A tryptophan in one helix of the target, a bacterial nuclear transport factor 2 family protein, marks a largely hydrophobic site with arginines and an aspartate along one edge. The binder is a nanobody, numbered sequentially. All structures and binding effects here are computed predictions, not measurements.

Target sequence: MRREEVATFAAQWAAAWNRADVEAVLAHFHDDIVFTSPTALAVAGTATVHGKPALRAYWRAALAGIGTLHFTVDRVLWDPASRELAIIYVSRVDGRVRRMSENLRFGEDGLIIAAEVFHGVAGED

Starting nanobody: QLQLVESGGGLVQAGGSMRLSCAASRNTNSYLVGWHRQAPGKQRELVAKIFADIIIYADSVKGRFTISRDNTKNTVYLQMNSLKVEDTAVYYCAALNVMNGEEYWGQGTQVTVSS

Modelled complex:
Amino acid sequence: MRREEVATFAAQWAAAWNRADVEAVLAHFHDDIVFTSPTALAVAGTATVHGKPALRAYWRAALAGIGTLHFTVDRVLWDPASRELAIIYVSRVDGRVRRMSENLRFGEDGLIIAAEVFHGVAGED
Amino acid sequence: QLQLVESGGGLVQAGGSMRLSCAASRNTNSYLVGWHRQAPGKQRELVAKIFADIIIYADSVKGRFTISRDNTKNTVYLQMNSLKVEDTAVYYCAALNVMNGEEYWGQGTQVTVSS
């Protein structure tokens, strides 16, 4: 929530994904989370996944069968007035590399109430 | 890298049936896997797609086509029944990695439905 805590959160977020620990990631999320991504649009015809149970199911399915996953945090951008965090990272999944941003908005209770994934430039493995 | 190979295409009479196979070089459980088709002079269109327990069909094939997945064989199938001349197309298998948006395509297999 303060600047030092934001950097620690980003590191913990990446570590949880690198362990495939969906519950550790979800622990920071409000029950009524609104999650948006381009792949959710492709999967379900709507870009938005609403609520923790649906998001859990989505992420568990997305991780099923992945051989390797590694996120490396590049940097964070934090706006304390709006309580918005952008985690800019490099995603390596089964040898495919892509620059990504996870944009998070925190409610007054410190839980994430909105999240959006942006898919950036693809790299070579 | 994920590789996709379609098979099962060929010539069939209208009203007949055919099954297409999309063999993947590894498990595709974390992928949105879909069948697309392109008829001569037409744009490529979605036919069916599968991700976990979510299955979506194009309106033009509902009730006639069935997509399924066999994880023990890393293969996604398209069962096509009650085939019509307008189903004639090259059919492509595609896979989208849900975690980072990487997309893979097969080479296509020709389906020709004769009257």

At the start, CDR3 places Met99 against that tryptophan, the target's Trp17, and extends to target Arg96 and Arg98. CDR1 lies along the loop around target Ala64, while CDR2 meets the helices bearing target Val43 and Tyr58. Each variant is built on, and compared with, the best design so far, which I call the reference. Substitutions are always in the binder.

## Variant 1: positions 98 and 102

Given p.Val98Tyr/p.Glu102Gln, the nanobody is predicted to bind worse. Val98 sits against target Thr39, Tyr58 and Ala62, and Glu102 forms salt bridges with target Arg96 and Arg98. The variant cannot be placed reliably; crowding by the tyrosine is plausible, but the two effects are not separated.

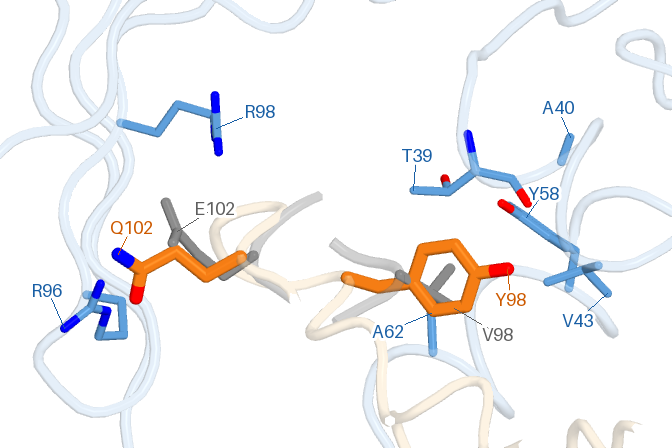
p.Val98Tyr/p.Glu102Gln laid onto the reference pose, with old side chains gray, new ones orange, and target residues including Thr39, Tyr58, Arg96 and Arg98 blue. Only one of the repeated predictions is pictured each time, with dashes for its possible hydrogen bonds; the description keeps to bonds found in a majority of the models.

## Variant 2: positions 51 and 52

The pair p.Phe51Val/p.Ala52Trp is predicted to underperform the reference. Phe51 spans target Val43, Tyr58, Ala61 and Ala62, while Ala52 just grazes Ala61. No dependable complex emerges. Valine may be too short to replace the ring, tryptophan too large for its position, or both.

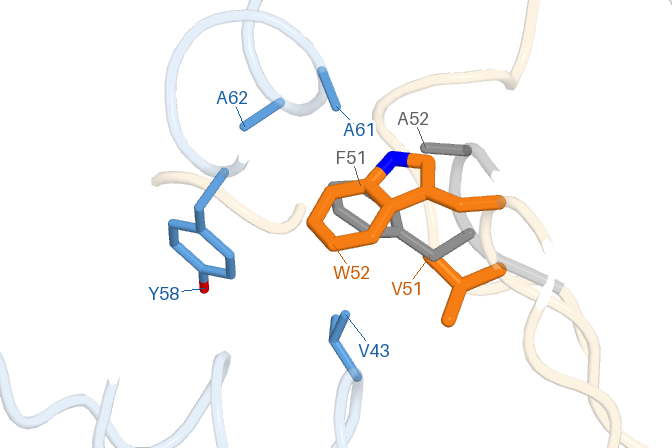
p.Phe51Val/p.Ala52Trp beside target Val43, Tyr58, Ala61 and Ala62.

## Variant 3: positions 96 and 100

With p.Leu96Ser/p.Asn100Gln, the modelled hold on the target is looser. Binder Leu96 rests on target Thr39, and binder Asn100 on target Val93 and Met100. The new arrangement is uncertain, though serine offers less nonpolar surface and the longer glutamine may fit poorly.

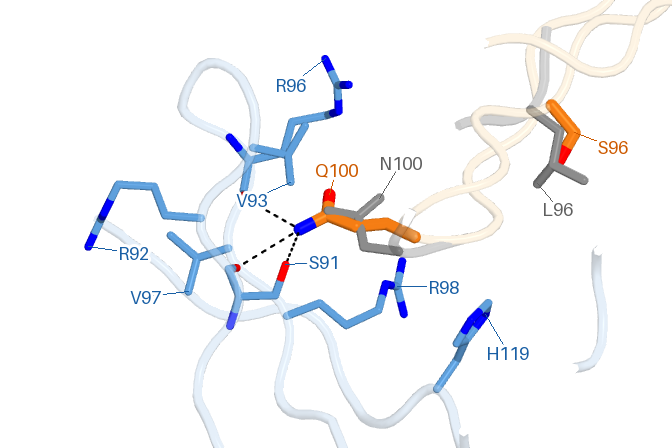
p.Leu96Ser/p.Asn100Gln with target Ser91, Val93, Arg96, Arg98 and His119.

## Variant 4: position 32

In this binder, p.Leu32Trp is expected to reduce binding. Leu32 nestles against target Ala42 and Val43, and the tryptophan variant has no trustworthy placement. I suspect an indole needs more room than this helix surface allows.

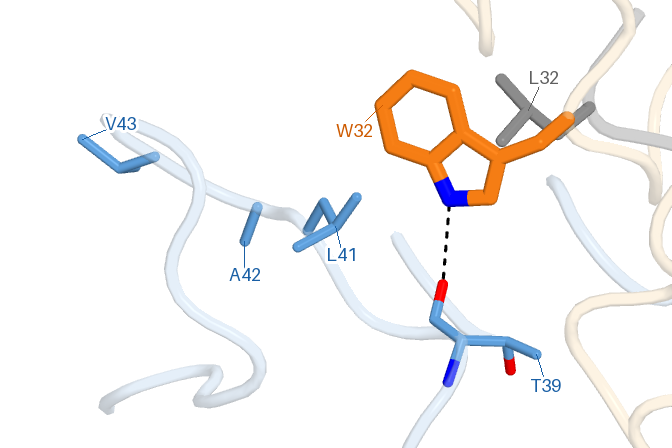
p.Leu32Trp next to target Thr39, Leu41, Ala42 and Val43.

## Variant 5: position 54

The computed binding outcome for p.Ile54Pro is a loss. Ile54 only brushes target Val43, so its contact explains little, and the variant's pose is unresolved. Proline restricts the backbone and may distort the CDR2 turn near Phe51.

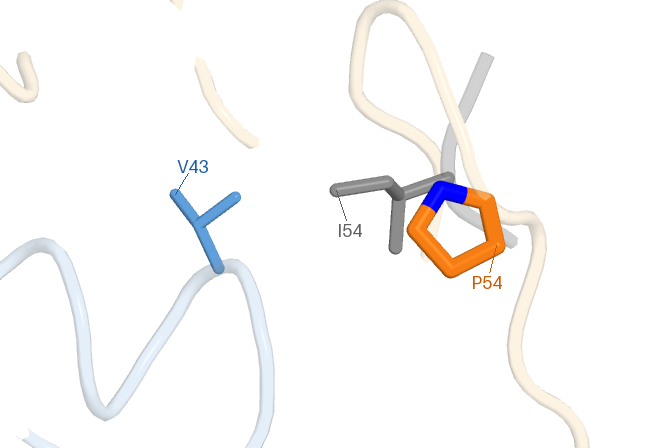
p.Ile54Pro near target Val43.

## Variant 6: position 100

With p.Asn100Ser, the nanobody is expected to bind about as well as before. Serine keeps the contact with target Val93 and the backbone hydrogen bond to target Arg98. It no longer reaches target Met100, and binder Tyr104 eases off target Arg96, both apparently at little cost.

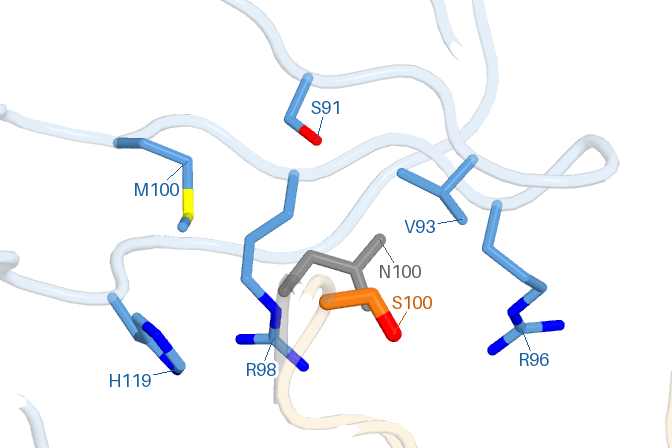
p.Asn100Ser among target Ser91, Val93, Arg96, Arg98 and Met100.

## Variant 7: position 99

Set against the reference, p.Met99Asn falls short in predicted binding. Met99 reaches into a hydrophobic pocket formed by target Trp17, Ala62, Leu63 and Ile66. Asparagine yields no convincing pose, probably because a short, polar amide neither fills that space nor replaces its hydrogen bonds to water.

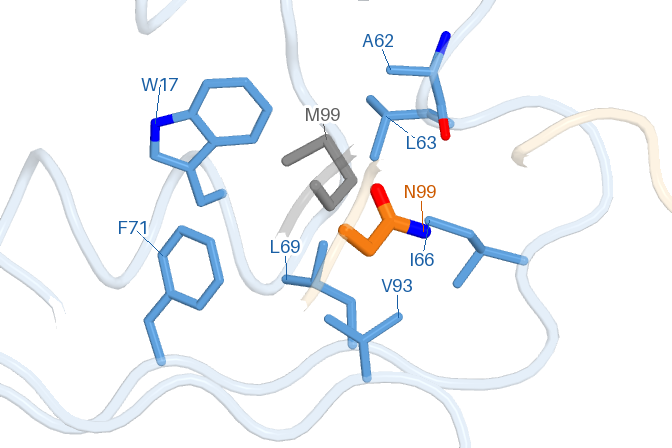
p.Met99Asn laid onto the reference pose, amid target residues including Trp17, Ala62, Leu63 and Ile66.

## Variant 8: position 97

The substitution p.Asn97Leu leaves the predicted hold far tighter. Asn97 merely skims target Thr39 and Val93, whereas leucine packs against Val93. Matching one aliphatic side chain with another probably buries surface that the amide could not. Elsewhere, binder Arg26 gains a hydrogen bond to the backbone of target Gly65, while binder Ser30 loses one to target Ala64 and binder Val98 stops packing on target Thr39. This variant becomes the reference.

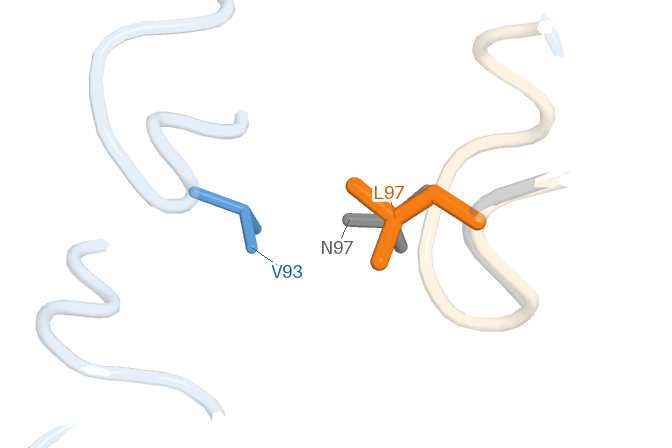
p.Asn97Leu beside target Val93.

## Variant 9: position 32

On this background, p.Leu32Tyr sharply reduces predicted binding. Where leucine fits against target Ala42 and Val43, tyrosine leaves the complex ill defined. Taken with the tryptophan result, this suggests that the spot does not accommodate large aromatic rings.

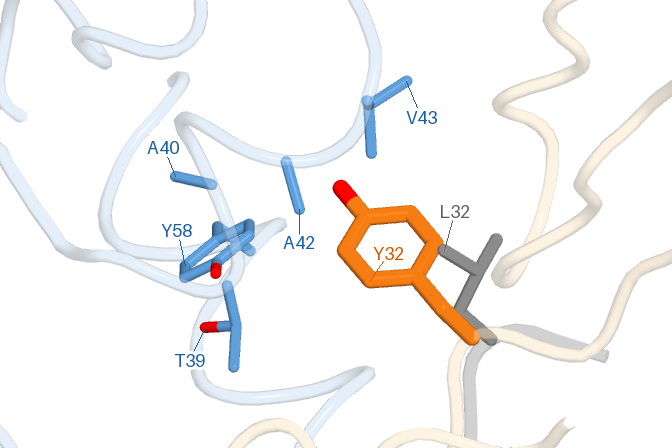
p.Leu32Tyr with target Thr39, Ala40, Ala42, Val43 and Tyr58.

## Variant 10: position 49

For p.Lys49Ile, the modelled outcome is a large loss. Lys49 donates a hydrogen bond to the backbone of target Ala42; isoleucine has no side-chain donor and hardly reaches it. The bond from binder Arg26 to target Gly65 also goes. Added packing, by binder Ile54 and Ile56 on target Val43 and binder Val98 on target Thr39, apparently cannot compensate.

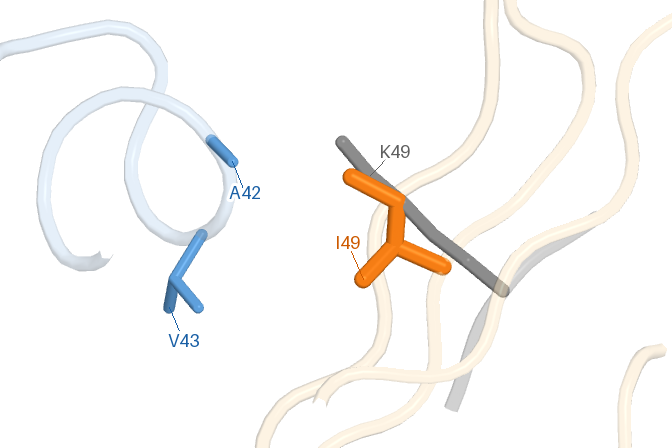
p.Lys49Ile facing target Ala42 and Val43.

## Variant 11: position 56

If the binder carries p.Ile56Ser, it is predicted to bind much as the reference does. Ile56 leans on target Ala44, while serine makes no lasting contact, and binder Arg26 again lets go of target Gly65. Neither interaction seems to matter much, which points to the lysine's bond as the costly loss in the previous variant.

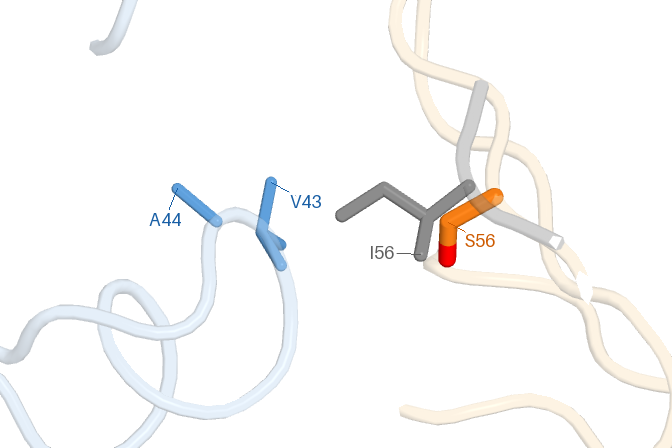
p.Ile56Ser near target Val43 and Ala44.

## Variant 12: positions 52 and 56

The pair p.Ala52Ile/p.Ile56Tyr ranks far below the reference in computed binding. Ile52 turns a glancing contact with target Ala61 into packing, but Tyr56 loses target Ala44 and binder Phe51 comes off target Ala62. CDR1 also trades its hydrogen bond to target Gly65 for one to Ala64. Since serine is tolerated at 56, I suspect added bulk, though either position could be responsible.

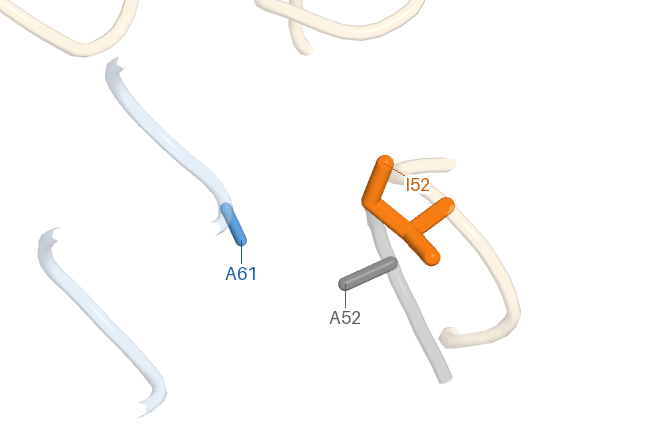
p.Ala52Ile beside target Ala61.

## Variant 13: position 104

Introducing p.Tyr104Arg leaves the expected hold about as it was. Tyr104 is only in marginal contact with target Arg96, and arginine puts a like charge close by. Any repulsion may be softened by solvent, or offset as binder Ile54 settles on target Val43 and binder Asn100 bonds to the backbone of target Arg96.

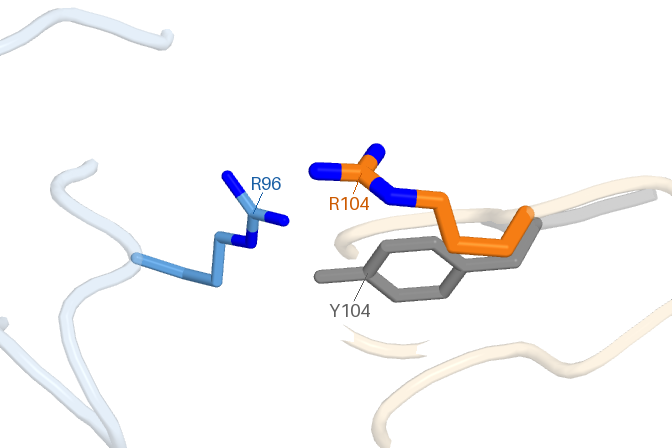
p.Tyr104Arg alongside target Arg96.

## Variant 14: positions 28 and 102

In this nanobody, p.Thr28Val/p.Glu102Ala boosts predicted binding. Position 28 has no persistent target contact before or after. Ala102 still lies against target Arg96 but gives up the salt bridges to it and to target Arg98. Meanwhile, binder Met99 and Asn100 gain packing on target Val93, and Asn100 hydrogen bonds to target Ser91. CDR3 may seat better, but neither substitution can be credited alone. Both pass into the new reference.

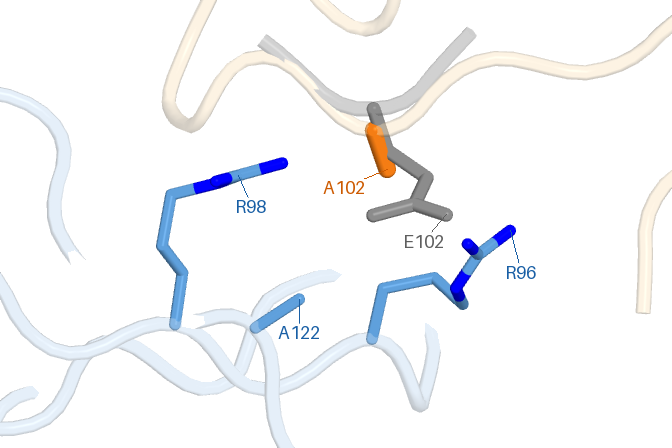
p.Glu102Ala with target Arg96, Arg98 and Ala122.

## Variant 15: position 30

Relative to that reference, the computed result for p.Ser30Gly is a gain. Glycine keeps the main-chain hydrogen bond with target Ala64 and sheds serine's contact with target Ile66. Binder Asn27 now meets target Gly65, binder Tyr31 bonds to target Asp94, and binder Met99 exchanges target Ile66 for Leu69. Glycine's conformational freedom may let CDR1 settle more comfortably. The substitution is carried forward.

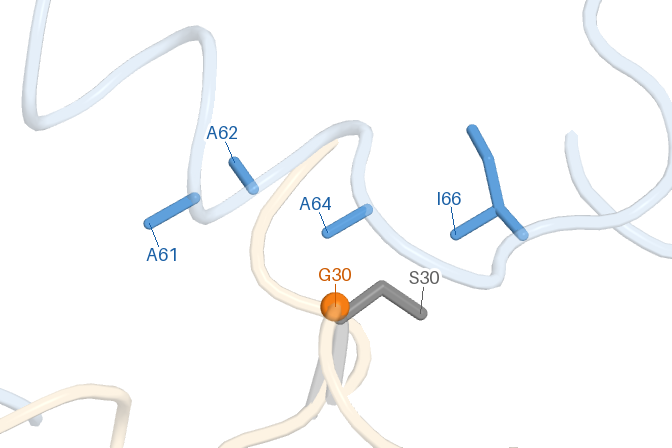
p.Ser30Gly by target Ala61, Ala62, Ala64 and Ile66.

## Variant 16: position 100

Given p.Asn100Pro, the binder is expected to bind far worse. Asn100 now hydrogen bonds to target Ser91 and the backbone of target Arg96, and through its own backbone to target Arg98. With proline there is no credible docking geometry. Serine was tolerated on an earlier background, so proline's rigid ring and missing amide hydrogen are the likely trouble, perhaps compounded by lost side-chain bonds.

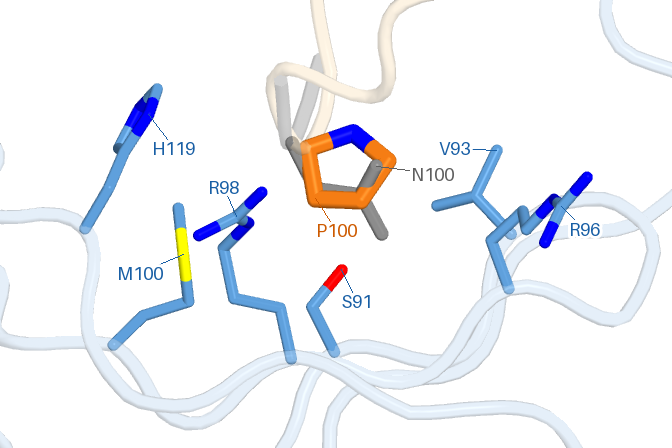
p.Asn100Pro among target Ser91, Val93, Arg96, Arg98 and Met100.

## Variant 17: position 104

The p.Tyr104Leu variant is predicted to roughly match the reference. Leucine rests on target Arg96 as tyrosine does, and binder Leu97 picks up contact with the same arginine. With aromatic, charged and aliphatic side chains all tolerated, this position looks permissive.

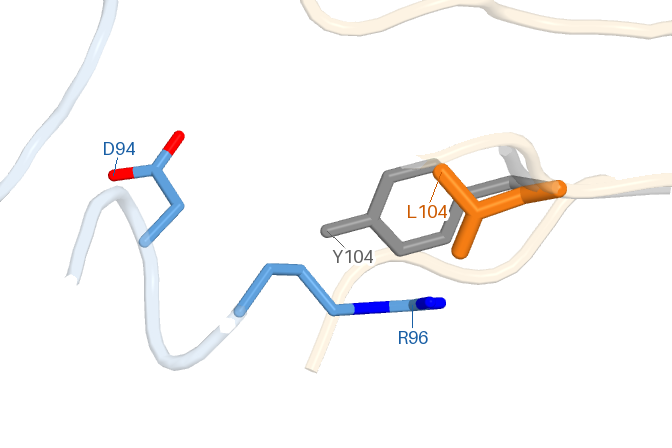
p.Tyr104Leu near target Asp94 and Arg96.

## Variant 18: positions 29 and 56

The combination p.Asn29Leu/p.Ile56Ser leaves the modelled hold essentially unchanged. Leu29 touches target Ala64 just as asparagine does, and Ser56 again gives up target Ala44. Extra hydrophobicity at 29 seems to find nothing more to cover, and the reference stands.

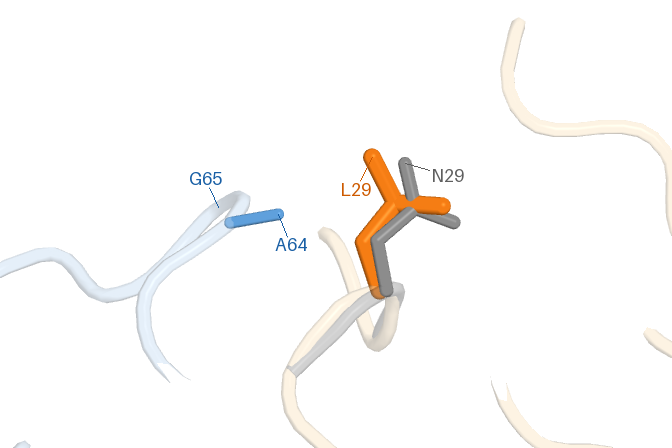
p.Asn29Leu beside target Ala64 and Gly65.

## What the target wants

The best design is variant 15, which carries p.Thr28Val/p.Ser30Gly/p.Asn97Leu/p.Glu102Ala relative to the start. It is predicted to bind far better than the starting nanobody, with a confidently modelled interface.

Final nanobody: QLQLVESGGGLVQAGGSMRLSCAASRNVNGYLVGWHRQAPGKQRELVAKIFADIIIYADSVKGRFTISRDNTKNTVYLQMNSLKVEDTAVYYCAALLVMNGAEYWGQGTQVTVSS

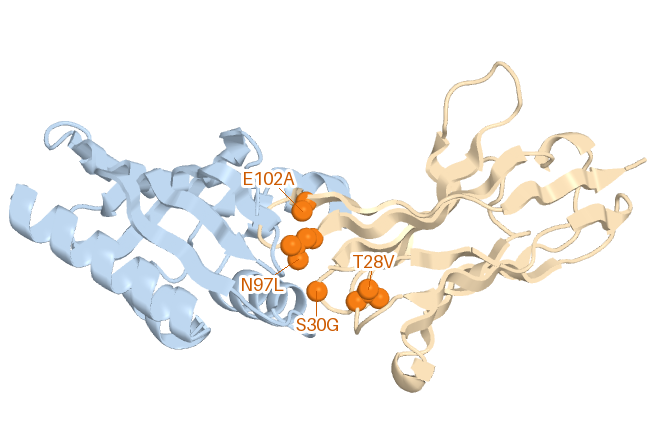
The whole final complex, with the target pale blue, the binder pale orange and side chains that differ from the start as orange spheres.

The predictions favor a hydrophobic CDR3 tip, with leucine at 97 against target Val93 and methionine at 99 reaching target Trp17. Binder position 100 suits a small polar residue that preserves the backbone bond to target Arg98. Around this core, they favor glycine at 30, leucine at 32, and lysine at 49 bonding to the backbone of target Ala42. Binder Phe51, Leu96 and Val98 look worth keeping, as does Val28 together with Ala102, although that evidence comes only from paired substitutions.

There is latitude at binder positions 29 and 104, serine is acceptable at 56, and salt bridges from 102 appear dispensable. The predictions argue against large aromatics at 32, a short polar residue at 99, isoleucine at 49, proline at 54 or 100, and enlarging 52 and 56 together.